# Substitutions in a minibinder against a DinB family protein

The target is a DinB family protein from Cytophagales.

Target sequence: MQTDLIRQLWKTHQQALAGPLSKLSDDNRRNRLTPETASAGFIALHIAETMLTFSRPLFGTKIDFQPQTLRAEDEGKEIGIPYIRSLLGQAQEAVTTAIGETSEVQWNEVVHLPWGEVTRFQGLVFMMHHNSYHIGQLMQAMKKGKTN

Starting binder sequence: NPGETDKEKLERRVEALIKILKDIIKNSKDPEEREKARKDLKFLYFGYYFYPDAFRFLKKLLGVR

Structure prediction before any mutation:
């Protein structure tokens, strides 16, 4: 019931991400909307890294990766699209599995984040909000951005 | 610190500020001061970890201090 709605929300969210993420390519990955903002490739990787980072306190996920977009500006480091897509896949699979294993009681449990306490459900909502925010940035960078 | 990179300096200043804000949240007798410290702590974590476009402004803010 509550868990069925949350699974449906996540599925709809993933469908909304898929189109924009599928458009990332070698032709546009270095595009930046402005010189001061991150490139499309960096933003896509950031979406993956933050999902995995959120998934740890929310769901206990233990997928190791070398952070490149956390506590960092985009300084033009080359990041291959296959790695970006692999990490995105791992992040989405981990969250999907965790959602399927999370009970109604667990959704209402408080989770301790470094900046405060939220319910597990609120944490998932923030993750989806953060993904959507960066998908908007990604689309603008790919569509209107320039290589710097 | 001699030999310290800009990234190491930023990290040190961010962590020092986190400690100060957490101390205020725990120990201040002024509810408005505690609430402002909570908001500042959230802003710091968001700017430092989750919104790369804010990172440049965070560097400038902390470097001025």
């Amino acid at each position: 019931m509550q868990t069925d709605l949350i699974r449906q929300l996540w599925k709809t969210h993933q469908q909304a991400l898929a189109g924009p993420l599928s458009k990332l390519s070698d032709d546009n990955r270095r595009n930046r909307l402005t010189p001061e903002t991150a490139s499309a490739g960096f933003i896509a990787l950031h979406i993956a890294e933050t999902m995995l980072t959120f998934s740890r306190p929310l769901f206990g996920t233990k997928i190791d990766f070398q952070p490149q977009t956390l506590r960092a500006e985009d300084e033009g480091k080359e990041i291959g699209i296959p790695y970006i897509r692999s990490l995105l896949g791992q992040a989405q699979e981990a969250v999907t599995t965790a959602i399927g294993e999370t009970s109604e009681v667990q959704w209402n449990e408080v989770v301790h984040l470094p900046w405060g306490e939220v319910t597990r459900f609120q944490g998932l909502v923030f993750m989806m909000h953060h993904n959507s925010y960066h998908i908007g940035q990604l689309m603008q960078a790919m569509k209107k951005g320039k290589t710097n | 610190n001699p030999g310290e990179t800009d990234k190491e300096k930023l990290e040190r200043r961010v962590e020092a500020l986190i400690k100060i804000l957490k101390d205020i949240i725990k120990n201040s007798k002024d509810p408005e001061e505690r609430e402002k410290a909570r908001k500042d702590l959230k802003f710091l974590y968001f700017g430092y970890y989750f919104y790369p476009d804010a990172f440049r402004f965070l560097k400038k803010l902390l470097g001025v201090r």

All structures and effects on binding here are computed, judged from predicted interfaces rather than measured.

## p.Leu17Lys

Binder Leu17, in helix 1, makes no stable contact with the target. In comparison to the template (the best design so far, here the starting binder), the mutant shows no change in predicted affinity. Lys17 also stays clear of the target, which probably explains the tolerance. The template is unchanged.

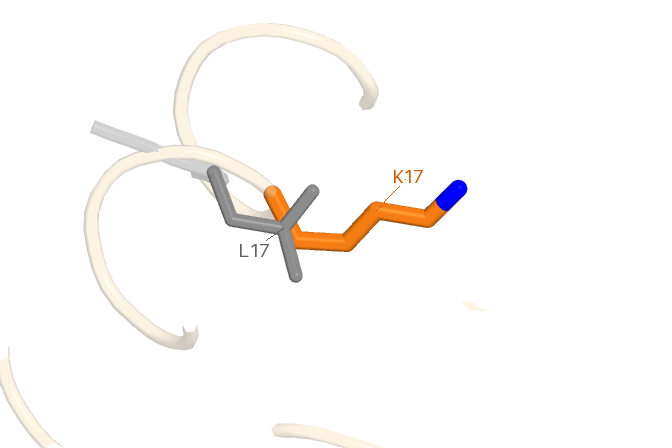
Close-up of p.Leu17Lys, with the old side chain gray, the new one orange, and no target residues (otherwise blue) near enough to draw. Dashes in these pictures mark polar contacts in a single prediction; the discussion ignores those that don't recur across predictions.

## p.Phe55Glu

Binder Phe55, in helix 3, rests against the target loop residues Arg71, Ala72 and Glu73. The mutant is predicted to bind less avidly than the template, which stays. No reliable pose emerges. Glutamate plausibly gives up nonpolar packing while bringing a negative charge toward target Glu73.

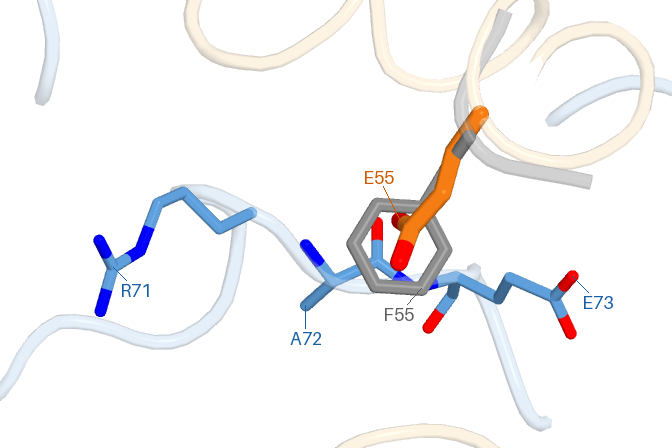
p.Phe55Glu with target Arg71, Ala72 and Glu73.

## p.Pro52Met and p.Asp53Thr

In binder helix 3, Pro52 lies against target Phe42 and His46, while Asp53 touches target Thr37 and hydrogen-bonds to Gln137. The double mutant is predicted to be a far worse binder than the template and is dropped. Its placement on the target is uncertain. Losing either the compact proline ring or the aspartate's hydrogen bond could be responsible.

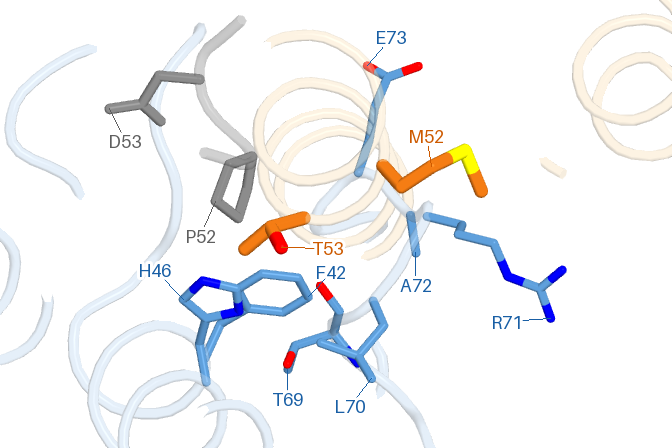
p.Pro52Met and p.Asp53Thr, overlaid on the earlier pose, with target Phe42, His46 and the Thr69 to Glu73 stretch.

## p.Glu15Asp

Binder Glu15, in helix 1, has no consistent target partner in this template. The substitution seems to do nothing to predicted binding and is not kept. Asp15 retains the charge on a shorter side chain and likewise finds no partner.

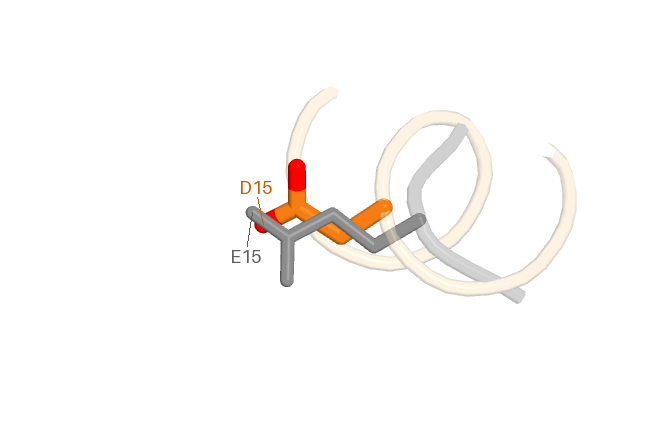
p.Glu15Asp, with no target residue close enough to draw.

## p.Glu11Ala

Binder Glu11, in helix 1, forms a salt bridge with target Arg71. Compared with the template, the mutant shows essentially the same computed affinity. Ala11 makes no lasting contact, so the bridge appears dispensable here, perhaps because water competes for such charged groups. The template keeps Glu11.

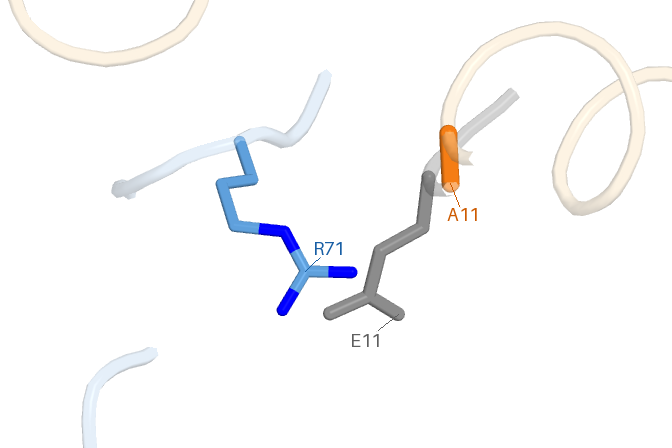
p.Glu11Ala with target Arg71.

## p.Ala54Lys and p.Phe55Ile

In binder helix 3, Ala54 has no regular target contact, and Phe55 lies along target Arg71, Ala72 and Glu73. The mutant is expected to bind more avidly than the template and replaces it.

Ile55 covers the same three residues, and Lys54 grazes target Tyr133. The backbone hydrogen bond with target Arg71 moves from binder Tyr48 to Tyr49. Binder Lys42 gains contact with target Phe126, and binder Phe50 with target Thr53, while binder Asp53 leaves target Thr37. A smaller hydrophobic side chain may let the loop settle differently, but neither substitution can be credited alone.

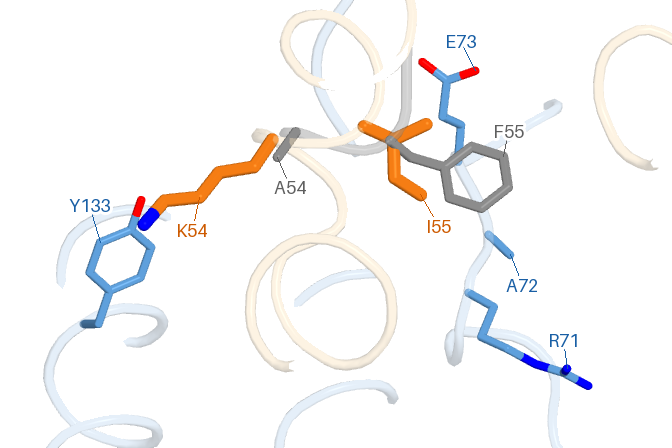
p.Ala54Lys and p.Phe55Ile with target Arg71, Ala72, Glu73 and Tyr133.

## p.Lys7Gln and p.Lys59Glu

Binder Lys7, in helix 1, only brushes target Arg71, whereas Lys59, in helix 3, forms a salt bridge with target Glu73. The mutant is modelled as a far worse binder than the template and is discarded.

Gln7 hydrogen-bonds to the Arg71 backbone, but Glu59 has no partner. Binder Leu10 now meets target Ala72 and Glu73, and binder Asp6 approaches the like-charged target Glu75. Binder Leu41, Lys42 and Tyr45 lose their respective contacts with target Trp115, Phe126 and Pro114. Charge reversal near an acidic loop may drive this shift, though p.Lys7Gln could contribute.

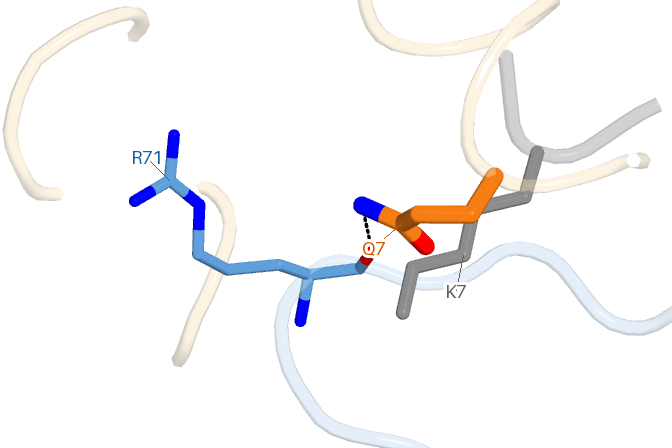
p.Lys7Gln with target Arg71, the old binder overlaid on the new pose.

## p.Asp53Phe

In the current template, binder Asp53 hydrogen-bonds to target Tyr133 and Gln137 and also leans on the Tyr133 side chain. The substitution seems to hurt predicted binding badly and is not adopted.

Phe53 still touches Tyr133 but can make neither hydrogen bond. The backbone bond between binder Tyr49 and target Arg71 also disappears, as do the contacts of binder Lys42 with target Phe126 and binder Phe50 with target Leu70. This site apparently needs a small hydrogen-bond acceptor more than added nonpolar surface.

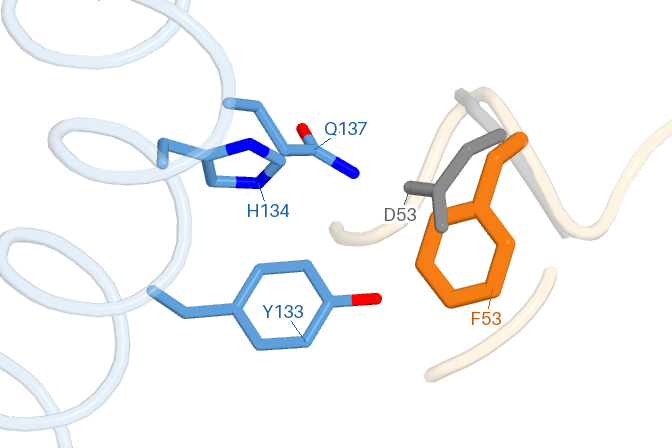
p.Asp53Phe with target Tyr133, His134 and Gln137.

## p.Phe46Trp and p.Phe50Asn

In binder helix 2, Phe46 contacts target Phe54 and Trp115. Binder Phe50 nestles among target Thr50, Thr53, Phe54, Leu70 and Trp115, while its backbone hydrogen-bonds to target His46, His130 and His134. Relative to the template, which stays, the mutant shows a large loss of predicted affinity.

The model finds no convincing pose. Asparagine may leave a largely nonpolar pocket underfilled, and tryptophan may crowd its edge, but the two effects cannot be separated.

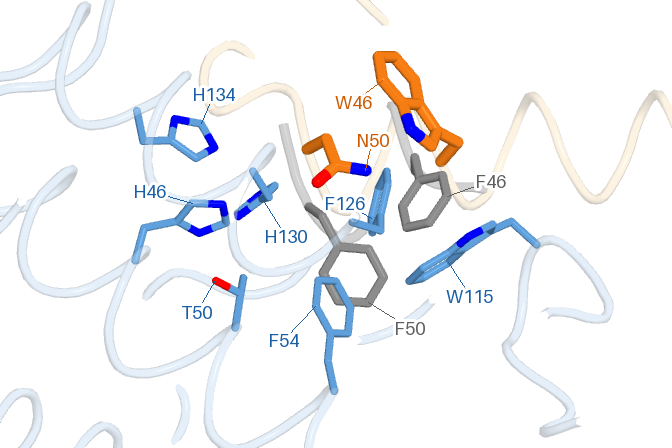
p.Phe46Trp and p.Phe50Asn with target His46, Thr50, Phe54, Trp115, Phe126, His130 and His134.

## p.Tyr48Glu

Binder Tyr48, in helix 2, lies against target Arg71. The mutant is expected to bind far less avidly than the template and is set aside. It has no dependable pose. Although glutamate could in principle pair with arginine, it seems unable to replace the broad ring surface that tyrosine offers.

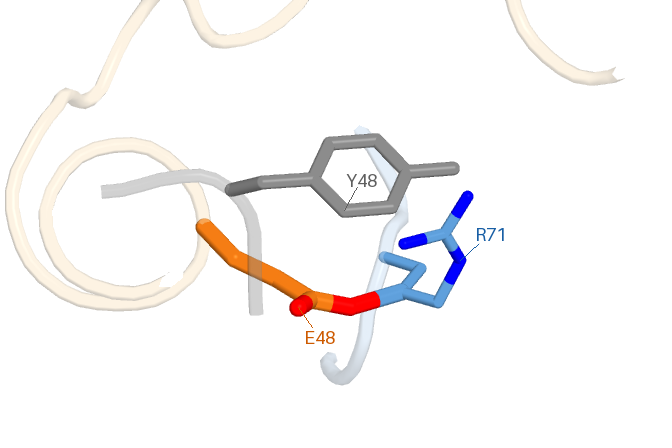
p.Tyr48Glu with target Arg71.

## p.Tyr49Thr

Binder Tyr49, in helix 2, touches target Arg71 and shares a backbone-to-backbone hydrogen bond with it. The mutant is predicted to be a better binder and becomes the template.

Thr49 preserves both interactions and adds another hydrogen bond to Arg71. Binder Glu15 now forms a salt bridge with that arginine, although binder Phe50 loses touch with target Leu70. The short, hydroxyl-bearing side chain probably gives Arg71 both a polar partner and room to reach helix 1.

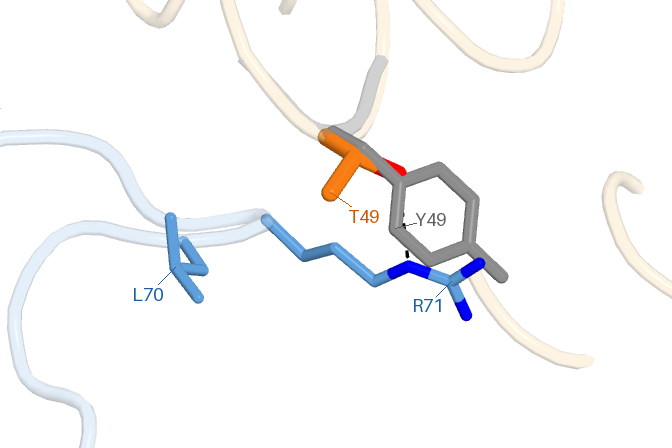
p.Tyr49Thr with target Leu70 and Arg71.

## p.Lys9Glu

Binder Lys9, in helix 1, makes no persistent contact with the target. The substitution seems to harm predicted binding severely, and the template stands. The mutant cannot be placed with confidence. Direct contacts do not explain this result, though the charge reversal might disturb the binder's own helix.

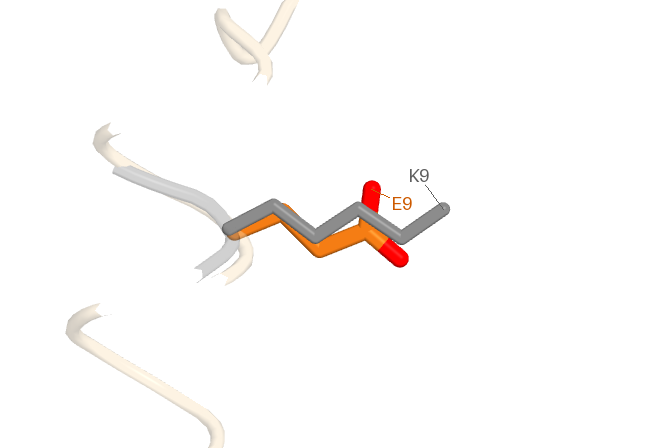
p.Lys9Glu overlaid on the earlier pose, with no target residue near enough to draw.

## p.Glu15Lys and p.Pro52Lys

Binder Glu15 now pairs with target Arg71, and binder Pro52 sits against target Phe42 and His46. Compared with the template, the mutant shows a steep drop in computed affinity and is not kept.

No trustworthy pose results. Lys15 could repel Arg71, and Lys52 puts a long, charged chain where a small ring fitted. Both mutants that replace Pro52 fare badly, but each carries a second substitution, so the proline's role remains unproven.

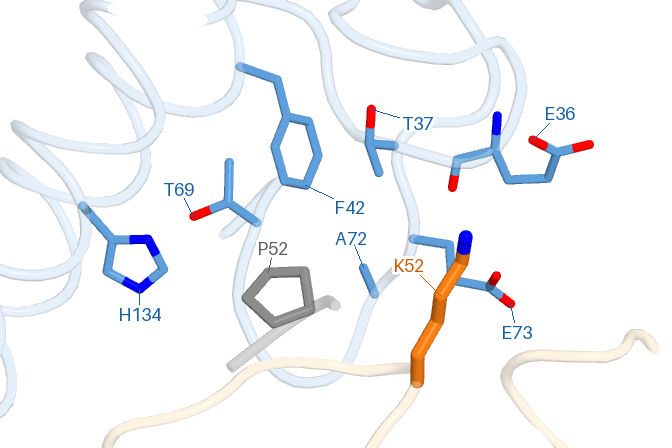
p.Pro52Lys, overlaid on the earlier pose, with target Glu36, Thr37, Phe42, Thr69, Ala72, Glu73 and His134.

## p.Phe50Met

Binder Phe50 fills the space between target Thr50, Thr53, Phe54 and Trp115, with its backbone bonded to the three target histidines. The mutant is predicted to bind much less avidly than the template, which is retained. Its pose is unresolved. Hydrophobicity alone seems insufficient, since flexible methionine lacks the flat ring that may hold this backbone in position.

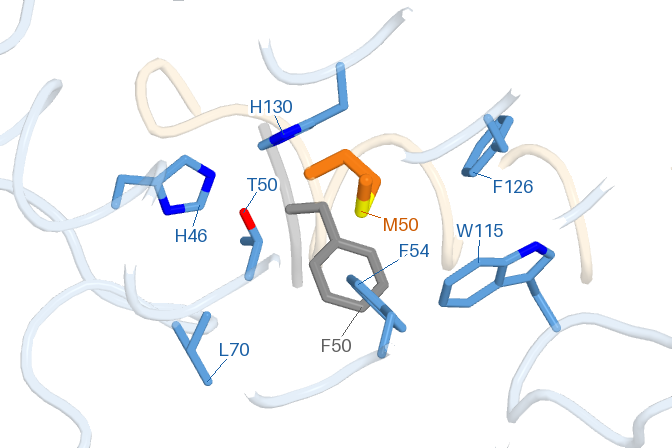
p.Phe50Met with target His46, Thr50, Phe54, Leu70, Trp115, Phe126 and His130.

## p.Phe50Trp

The same binder Phe50, with its pocket contacts and histidine hydrogen bonds, is exchanged for a larger aromatic residue. The mutant is modelled as a worse binder than the template and is dropped.

Trp50 keeps all three backbone hydrogen bonds and still meets target Thr50, Phe54 and Trp115, but trades Thr53 for His130. Binder Phe46 loses target Phe54, and binder Thr49 loses its backbone bond with target Arg71. The indole apparently preserves the pose better than methionine does, while its bulk displaces neighbors.

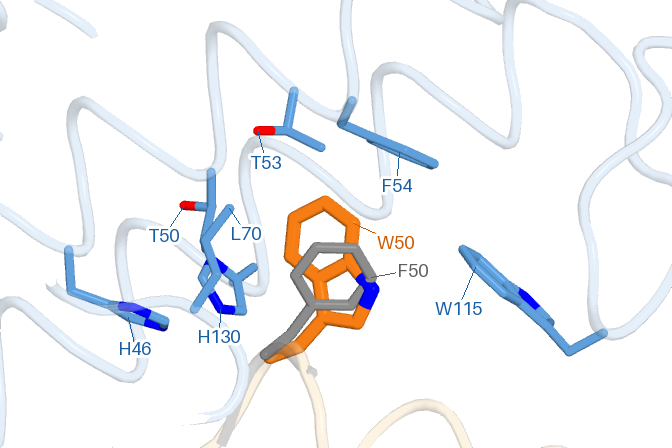
p.Phe50Trp with target His46, Thr50, Thr53, Phe54, Leu70, Trp115 and His130.

## p.Phe46Ile

Binder Phe46, one helical turn from Phe50, rests on target Phe54 and Trp115. The substitution seems to help predicted binding, and the mutant becomes the template.

Ile46 keeps Trp115 and contacts target Phe126 in place of Phe54. Binder Lys42 gains contact with Trp115, and binder Phe50 regains target Leu70. A smaller, branched hydrophobic residue probably lets helix 2 fit more snugly against this aromatic patch.

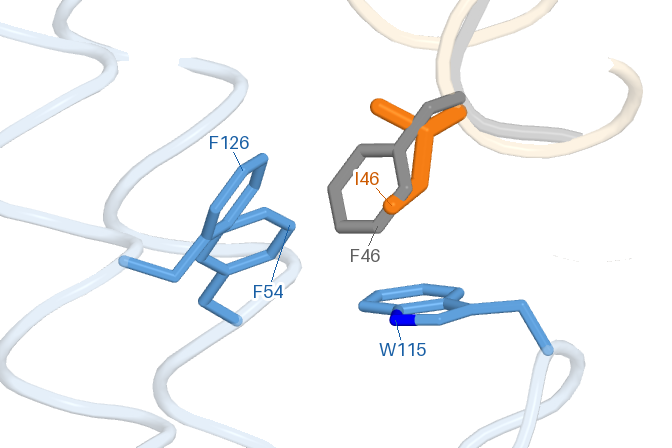
p.Phe46Ile with target Phe54, Trp115 and Phe126.

## p.Lys42Ala

Binder Lys42, in helix 2, lies along target Trp115. In comparison to the template, which stays, the mutant shows a large loss of predicted affinity. Ala42 contacts target Thr53 instead, and the salt bridge between binder Glu11 and target Arg71 breaks. Because that bridge was dispensable earlier, the likelier cause is a shift in pose once the long lysine chain no longer covers the indole.

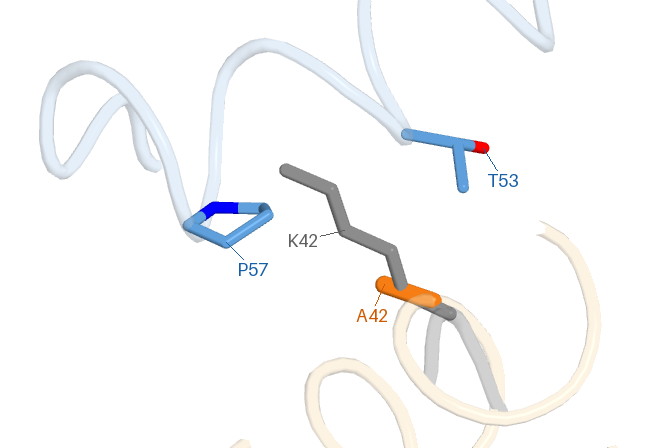
p.Lys42Ala with target Thr53 and Pro57, the old binder overlaid on the new pose.

## p.Glu15Asp and p.Arg56Pro

Binder Glu15 forms a salt bridge with target Arg71, and binder Arg56, in helix 3, touches target Glu36. The mutant is expected to bind about as well as the template and does not replace it.

Asp15 maintains the bridge, Pro56 contacts target Glu73 instead of Glu36, and binder Tyr51 loses target Phe126. The conserved charge and the substitute contact may explain why the pair is tolerated.

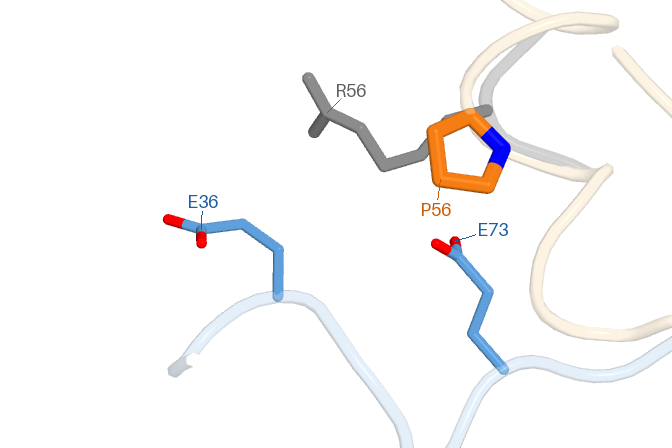
p.Arg56Pro with target Glu36 and Glu73.

## The resulting design

The best design carries p.Phe46Ile, p.Tyr49Thr, p.Ala54Lys and p.Phe55Ile. It is predicted to bind far better than the starting binder, with a confidently modelled interface.

Final binder sequence: NPGETDKEKLERRVEALIKILKDIIKNSKDPEEREKARKDLKFLYIGYTFYPDKIRFLKKLLGVR

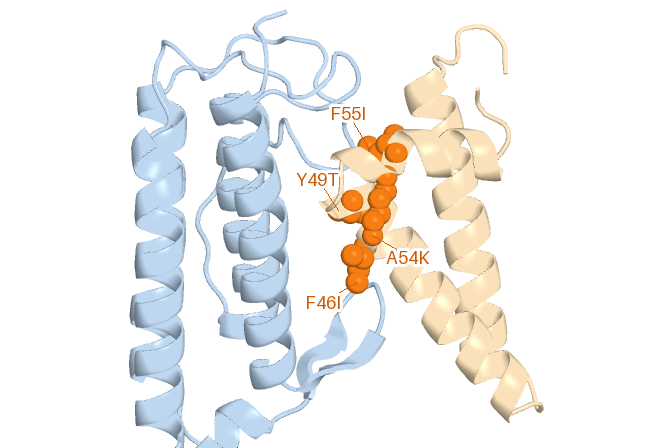
The whole final complex, with the target pale blue, the binder pale orange and the side chains that differ from the start as orange spheres.

## What the predictions favor

The predictions favor phenylalanine at binder position 50, its ring in the pocket around target Phe54 and Trp115 and its backbone bonded to target His46, His130 and His134. Beside it, they favor isoleucine at 46 and a long lysine at 42, which join binder Leu41 and Tyr45 around target Trp115.

The target's Arg71 to Glu73 loop appears to suit a binder with an aromatic ring at 48, a small hydroxyl-bearing residue at 49, a hydrophobic one at 55 and probably a positive charge at 59. Acidic residues at 11 and 15 pair with Arg71, though Glu11 was dispensable in the starting binder. Binder position 53 favors aspartate for bonding to target Tyr133 and Gln137, and Pro52 is prudent to keep.

The modelled results argue against glutamate at binder positions 48 and 55, methionine or tryptophan at 50, phenylalanine at 53 and alanine at 42. Charge reversals also call for caution, even at a position such as 9 that makes no stable contact with the target.